# Nanobody variants against a TerB family protein

The target is a TerB family tellurite resistance protein from Sphingobacteriaceae.

Target sequence: MLKRDSLTAQMQQLSHTLAKVKRLIIEDHEPKALEEVIYTLEHYYGTSQKALVAISTDVFMDQIREQAYKAEELNMLAAFLDELAGLNDDEETRKNLWAKVIALYDFIEEEFQTLSFDHIARRNILVRALGME

Starting nanobody, numbered sequentially along the chain: ELQLVESGGGLVQAGGSLTVSCAASGFLSSNAKLGWSRQAPGKERELVAGIEGGGDTLYADTVKGRFTISRDNAKNTLYLQMNSLKPEDTAMYYCARFRLRGSIEYFEYHYWGQGTQVTVSG

Predicted structure:
Amino acid sequence: MLKRDSLTAQMQQLSHTLAKVKRLIIEDHEPKALEEVIYTLEHYYGTSQKALVAISTDVFMDQIREQAYKAEELNMLAAFLDELAGLNDDEETRKNLWAKVIALYDFIEEEFQTLSFDHIARRNILVRALGME
Amino acid sequence: ELQLVESGGGLVQAGGSLTVSCAASGFLSSNAKLGWSRQAPGKERELVAGIEGGGDTLYADTVKGRFTISRDNAKNTLYLQMNSLKPEDTAMYYCARFRLRGSIEYFEYHYWGQGTQVTVSG
């Protein structure tokens, strides 16, 4: 009971934070948006931009498989990584993070037997940007 | 509120040159990602040149080597110098704040101006 209510409240908080990040980017407050993304990654997911870019996609996915994240938590992680990539001016860092977003979408589909139109569309754009076709 | 106003468009002969300008008023950070898009009749709008927050520039293949984007932060003005103009460059040119969502072909506009018409004859 308490875990289900806590998870629902946590996902609502993450969703509100993501909407704030998107508004801050539109309003040209990217440093503040970046702070929000980094705080979320550190305090909910226990990671950082430095840690993420230092590991390969395979090592990242090994860490994900060891966690008991629900599909909703992985969906939000992918969304925050995608925003983090867009907040970076460095092409190599963007591609590193986008590769992880693709891997998360694939894992969510396989592990939870779900299809998302939004994930499919975004995945196709990112795969093309990375030259993975 | 941010306003972007384009100017400098006009009629020019093929092979000629033209500079278009974009004056910004309101809030615009020095690190804002700015660019030029264009839309010809019957075509989709495309980003042709951009300046990233760190100052790096990017260009569509169709204009690379002919167009030069620059930014004067002291004047809050973005420029596009267009050389060796072709009839295919005829379009409405828009100044915009943008964010790459993939390659230069996959981007998101966050704000844009009303545009300035460039017409290349010949």

All structures and binding outcomes here are computed predictions rather than measurements.

## CDR3 at the target helices, CDR2 at the acidic loop

Design 1 makes the substitution Arg101Asp in CDR3. The binder's Arg101 forms a salt bridge with target Asp82 and, despite their like charges, rests against target Arg122 with a backbone hydrogen bond. What is the predicted consequence for target engagement?

Prediction: Probably much weaker engagement, so the starting design remains the current lead. The variant cannot be placed reliably on the target. A likely reason is that aspartate turns the attraction to Asp82 into repulsion.

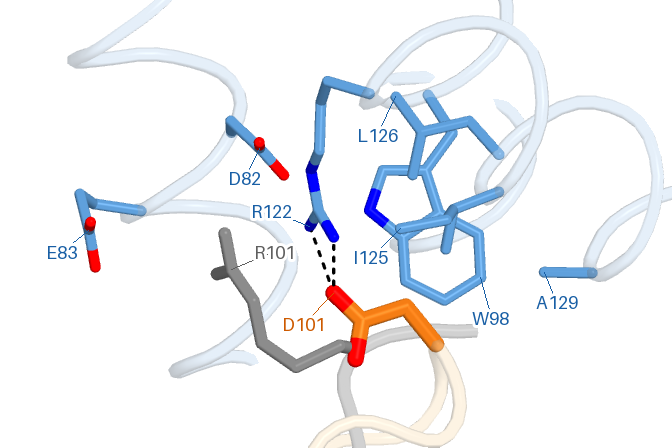
Arg101Asp, with the old side chain gray, the new one orange and target residues, including Asp82, Glu83 and Arg122, blue. Dashes in these pictures mark polar contacts in a single prediction; the text follows the consensus of the predictions, so the two can differ.

Design 2 makes Gly54Asn in CDR2, where the glycine has a backbone hydrogen bond to target Asp89. By your best estimate, does this strengthen, weaken or preserve binding?

Prediction: It strengthens binding, by this estimate, and becomes the current lead. Asn54 keeps the hydrogen bond and also lies against Asp89. Its neutral, polar side chain probably adds contact without bringing another negative charge to this acidic loop.

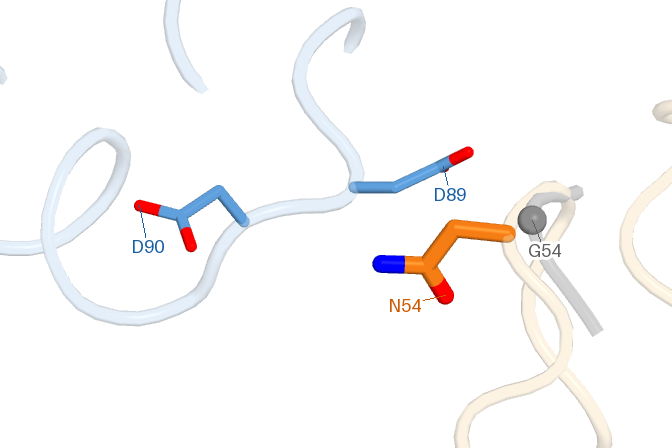
Gly54Asn beside target Asp89 and Asp90.

Design 3 combines Leu28Gln in CDR1 with Gly102Asn in CDR3. The binder's Leu28 grazes target Asp28, while Gly102 brushes target Trp98, Ile125 and Ala129. In what direction, if any, would the pair move predicted binding?

Prediction: Sharply downward, and the pair is dropped. No dependable bound structure emerges. Asparagine may crowd the helices where glycine fits, but either substitution could be responsible.

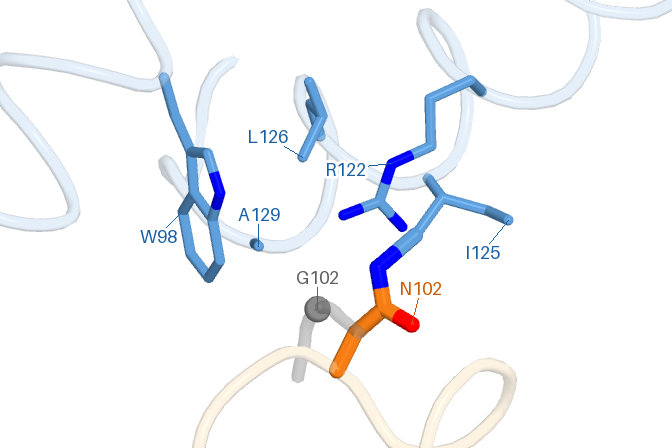
Gly102Asn with target Trp98, Arg122, Ile125, Leu126 and Ala129.

Design 4 makes Glu52Leu in CDR2. The binder's Glu52 forms a salt bridge with target Arg94 and lies against the similarly charged target Asp89. How should this variant rank against the current lead in predicted binding?

Prediction: Far above it, and this design takes over, carrying Leu52 and Asn54. Leucine still contacts Asp89 but gives up the salt bridge. Relief of the repulsion between two carboxylates appears to outweigh that loss.

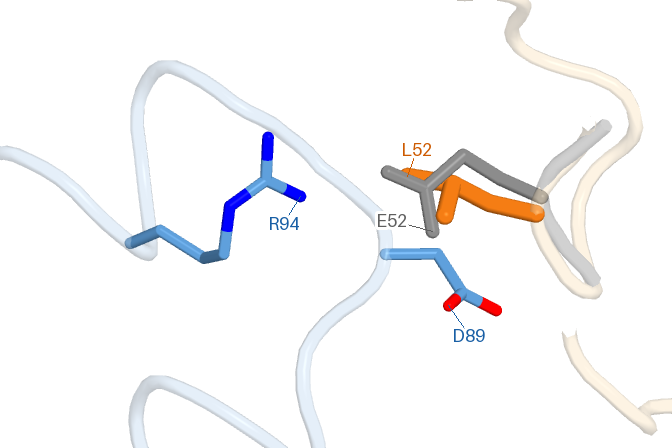
Glu52Leu with target Asp89 and Arg94.

## CDR3 and CDR1 around target Ala129 and Ile25 to Pro31

Design 5 makes Ser103Asn in CDR3, where the serine only just reaches target Ala129. What consequence is expected for binding?

Prediction: Essentially none, and the current lead stays. Asn103 skims target Arg128 as well as Ala129, but these contacts seem too light for an exchange of small polar residues to matter.

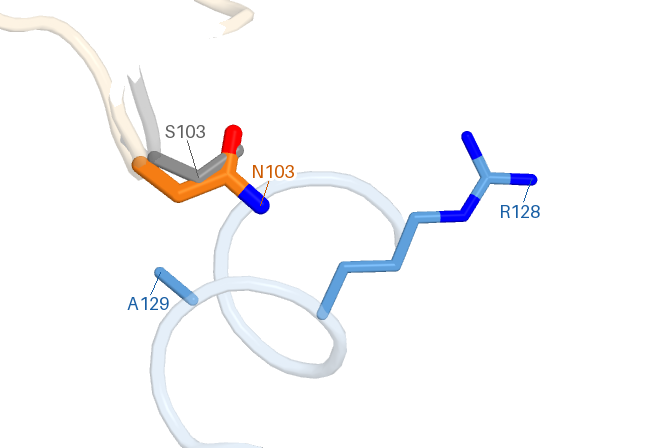
Ser103Asn near target Arg128 and Ala129.

Design 6 makes His110Asp in CDR3. The histidine sits against target Ile25 and Ile26. What do you predict for target engagement?

Prediction: Probably far weaker engagement, so His110 is kept. The variant's placement on the target is uncertain. Aspartate is short, charged and costly to strip of water, which would make it a poor replacement for a ring covering hydrophobic side chains.

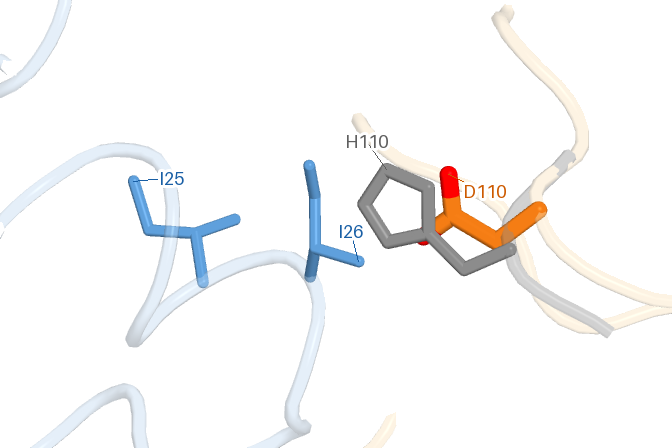
His110Asp with target Ile25 and Ile26.

Design 7 makes Ser29Glu in CDR1. The serine has both backbone and side-chain hydrogen bonding with target Asp28. Would you estimate that binding is strengthened, weakened or preserved?

Prediction: Greatly weakened, by this estimate, and Ser29 stays. Glu29 loses the hydrogen bonds and leans on target Pro31. The binder's Phe27 leaves target Asp28 and His29, while its Arg97 loses a hydrogen bond to the target Ile26 backbone and gains a salt bridge with Asp28. A longer, negative side chain is probably repelled by Asp28, unsettling its neighbors.

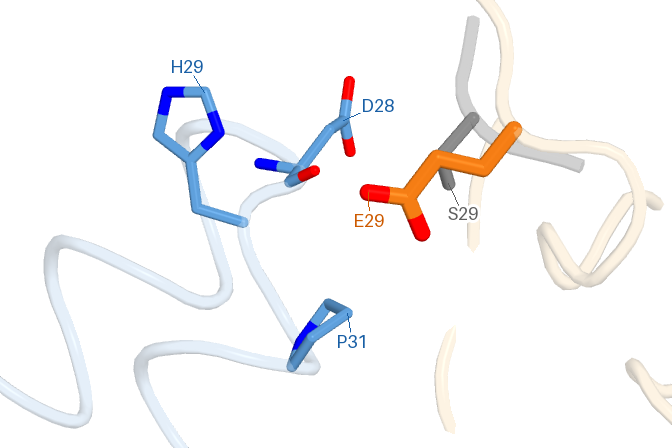
Ser29Glu with target Asp28, His29 and Pro31.

Design 8 makes Phe107Tyr in CDR3, at a position without consistent target contact. Which way, if at all, would predicted binding move?

Prediction: It stays about where it is, and the substitution is not adopted. Tyr107 also lacks a lasting contact, so its added hydroxyl presumably finds no partner on the target.

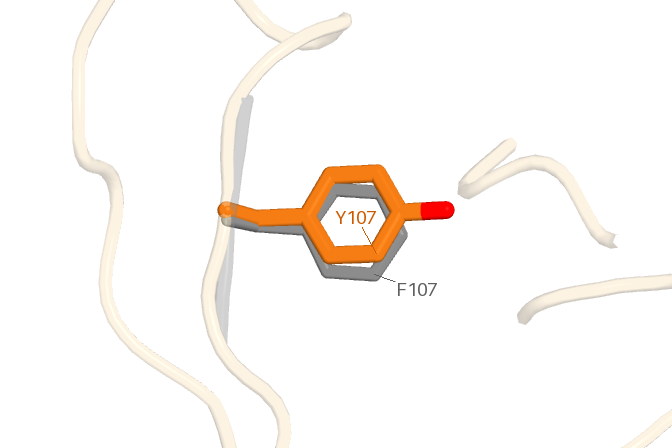
Phe107Tyr, with no target residue close enough to be drawn.

## CDR3 along the target's Arg122 helix, CDR1 beside its Asp28

Design 9 applies Arg101Asp to the lead carrying Leu52 and Asn54. Here the binder's Arg101 has a backbone hydrogen bond to target Arg122, with their positive charges close together. Where should the variant rank in predicted binding?

Prediction: Far below the current lead, which keeps Arg101. Asp101 retains the hydrogen bond and forms a salt bridge with Arg122, and the binder's Arg99 gains a hydrogen bond to the target Glu83 backbone. These contacts do not explain the loss. Nearby target Asp82 and Glu83 may make the site unfavorable for an acid, even one with a partner.

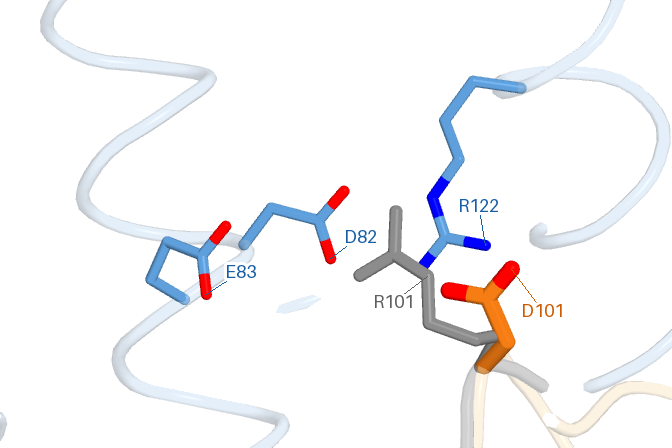
Arg101Asp with target Asp82, Glu83 and Arg122.

Design 10 pairs Leu28Arg with Gly102Gln. The binder's Leu28 has only glancing contact with target Asp28, as does Gly102 with target Trp98, Ile125 and Ala129. What is the expected consequence for binding?

Prediction: Binding becomes much weaker, and neither substitution is kept. There is no trustworthy model of the complex. As in design 3, a lack of room at binder position 102 is plausible, but its effect cannot be separated from that of position 28.

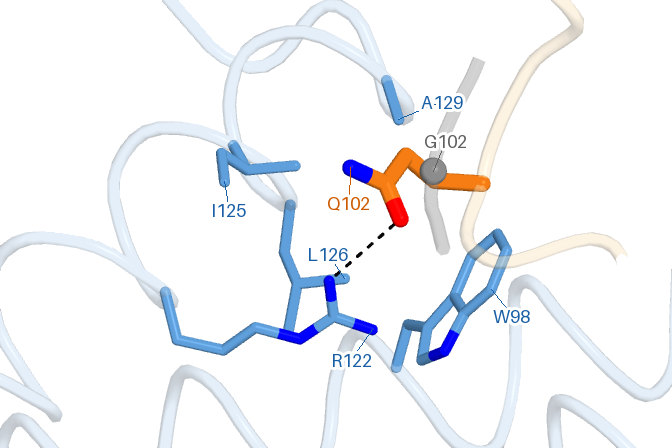
Gly102Gln with target Trp98, Arg122, Ile125, Leu126 and Ala129.

Design 11 makes Asn31Thr in CDR1. The asparagine lightly brushes target Asp28, Glu30 and Pro31. Can you predict the effect on target engagement?

Prediction: Probably no appreciable change, so the current lead stands. Thr31 makes no persistent target contact, suggesting that the asparagine's faint contacts contribute little.

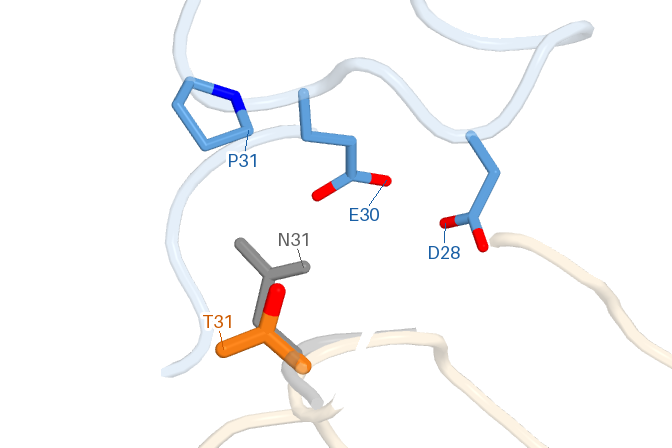
Asn31Thr near target Asp28, Glu30 and Pro31.

Design 12 makes Tyr106Leu in CDR3. The tyrosine rests on target Ile125 and hydrogen-bonds to target Arg128. What is your best estimate: stronger, weaker or preserved binding?

Prediction: Much weaker, by this estimate, and Tyr106 is retained. Leu106 has no regular contact with the target, and the binder's His110 comes away from target Ile25 and Ile26. New salt bridges, from binder Arg97 to target Asp28 and binder Arg101 to target Glu83, do not compensate. Tyrosine's reach and hydroxyl, which leucine lacks, probably help seat CDR3.

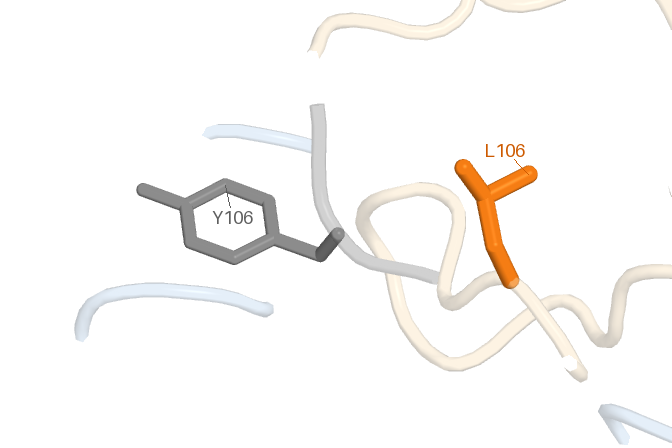
Tyr106Leu, with the old binder laid onto the new pose and no target residue near enough to draw.

Design 13 combines Ser103Asn with Tyr109Ile, both in CDR3. Ser103 grazes target Ala129, and Tyr109 has no sustained target contact. In what direction, if any, would the pair shift predicted binding?

Prediction: Upward, and both substitutions enter the current lead. Asn103 brushes target Arg128 and Ala129, Ile109 has no stable target partner, and the binder's Tyr106 now lies against Arg128. Ser103Asn alone makes little difference in design 5, which points to Ile109, either by itself or together with Asn103. The effect may be indirect, through the shape of the loop.

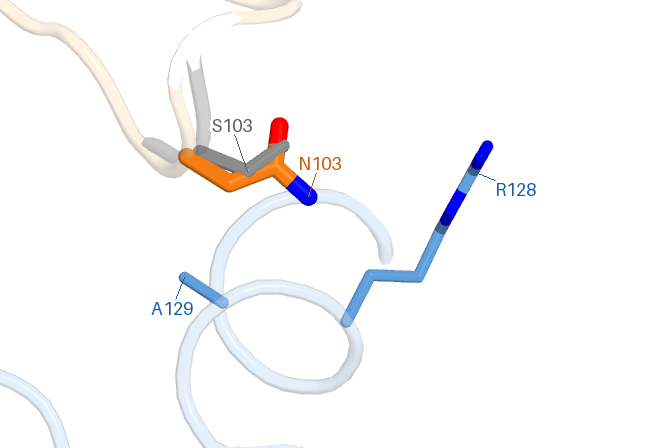
Ser103Asn beside target Arg128 and Ala129.

## The target's acidic stretch from Asp82 to Asp89

Design 14 makes Arg101Ser. In the current lead, Arg101 has a salt bridge with target Asp82 and a backbone hydrogen bond to the like-charged target Arg122. How should the variant rank in predicted binding?

Prediction: Below the current lead, so arginine stays. Ser101 keeps the backbone bond and adds a hydrogen bond to Arg122, but loses the salt bridge. The binder's Arg99 gains a hydrogen bond to the target Glu83 backbone and contact with target Gly86. Together with the larger losses for aspartate, this suggests that the site prefers a long, positive side chain and suits a negative one least.

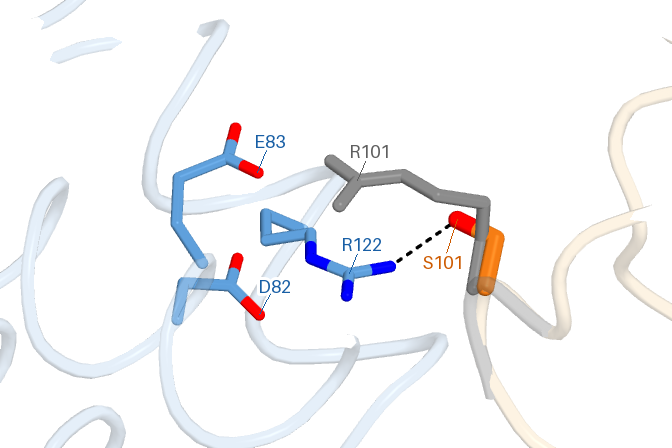
Arg101Ser with target Asp82, Glu83 and Arg122.

Design 15 combines Leu52Asp in CDR2 with Leu100Gln in CDR3. Leu52 sits against target Asp89, and Leu100 just reaches target Arg94. What consequence would you expect for binding?

Prediction: Binding becomes far weaker, and the pair is discarded. The variant has no convincing bound arrangement. Returning an acid beside Asp89 probably restores the repulsion inferred in design 4, although Leu100Gln may also contribute.

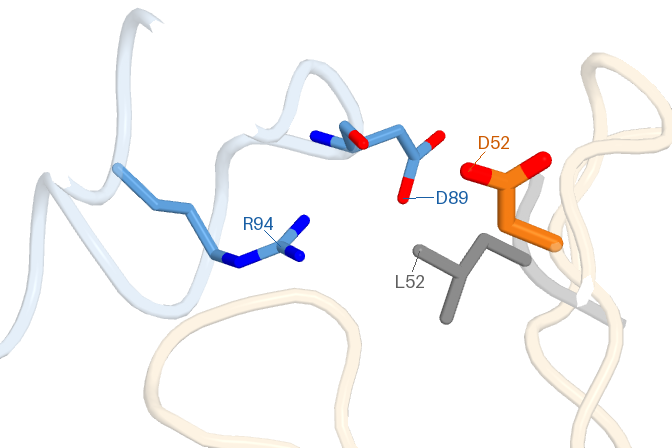
Leu52Asp, with the variant laid onto the earlier design's pose, beside target Asp89 and Arg94.

## The whole interface

Design 13 is the best overall, with predicted binding far above that of the start and a confidently modelled interface. It carries Glu52Leu, Gly54Asn, Ser103Asn and Tyr109Ile.

Final sequence: ELQLVESGGGLVQAGGSLTVSCAASGFLSSNAKLGWSRQAPGKERELVAGILGNGDTLYADTVKGRFTISRDNAKNTLYLQMNSLKPEDTAMYYCARFRLRGNIEYFEIHYWGQGTQVTVSG

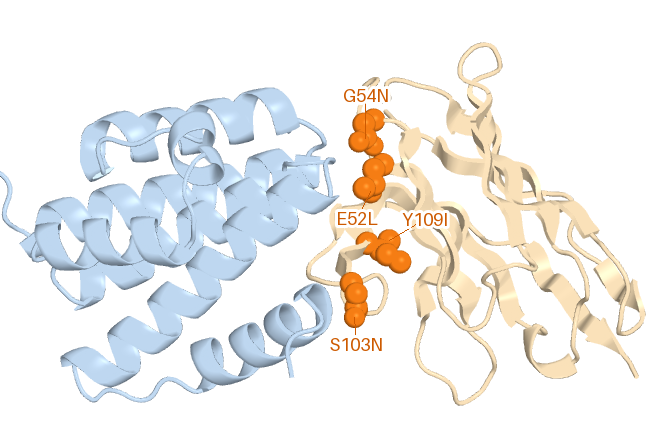
The final complex, with the target pale blue, the binder pale orange and side chains that differ from the start as orange spheres.

The predictions favor positive or neutral side chains facing this target's acids. In the final model, binder Lys33 pairs with target Glu30 and Asp89, binder Arg99 with target Glu83, and binder Arg101 with target Asp82. Binder Arg97 hydrogen-bonds to the backbone of target Ile25 and Ile26, and binder Glu105 pairs with target Arg128. Of these binder residues, only Arg101 is tested by substitution.

Near target Asp89, the predictions favor uncharged residues that make close contact: leucine at binder position 52 and asparagine at 54. Elsewhere they favor a small hydrogen-bond donor at 29 for target Asp28, tyrosine at 106 for target Ile125 and Arg128, and histidine at 110 over target Ile25 and Ile26. Binder positions 31, 103 and 107 tolerate the conservative substitutions tried, and Ile109 is favored alongside Asn103.

The predictions argue against acids at binder positions 29, 52, 101 and 110, even where one can form a salt bridge, and against trading Tyr106 for leucine. They also favor leaving the binder's Leu28 and Gly102 in place, although those two are only tested together.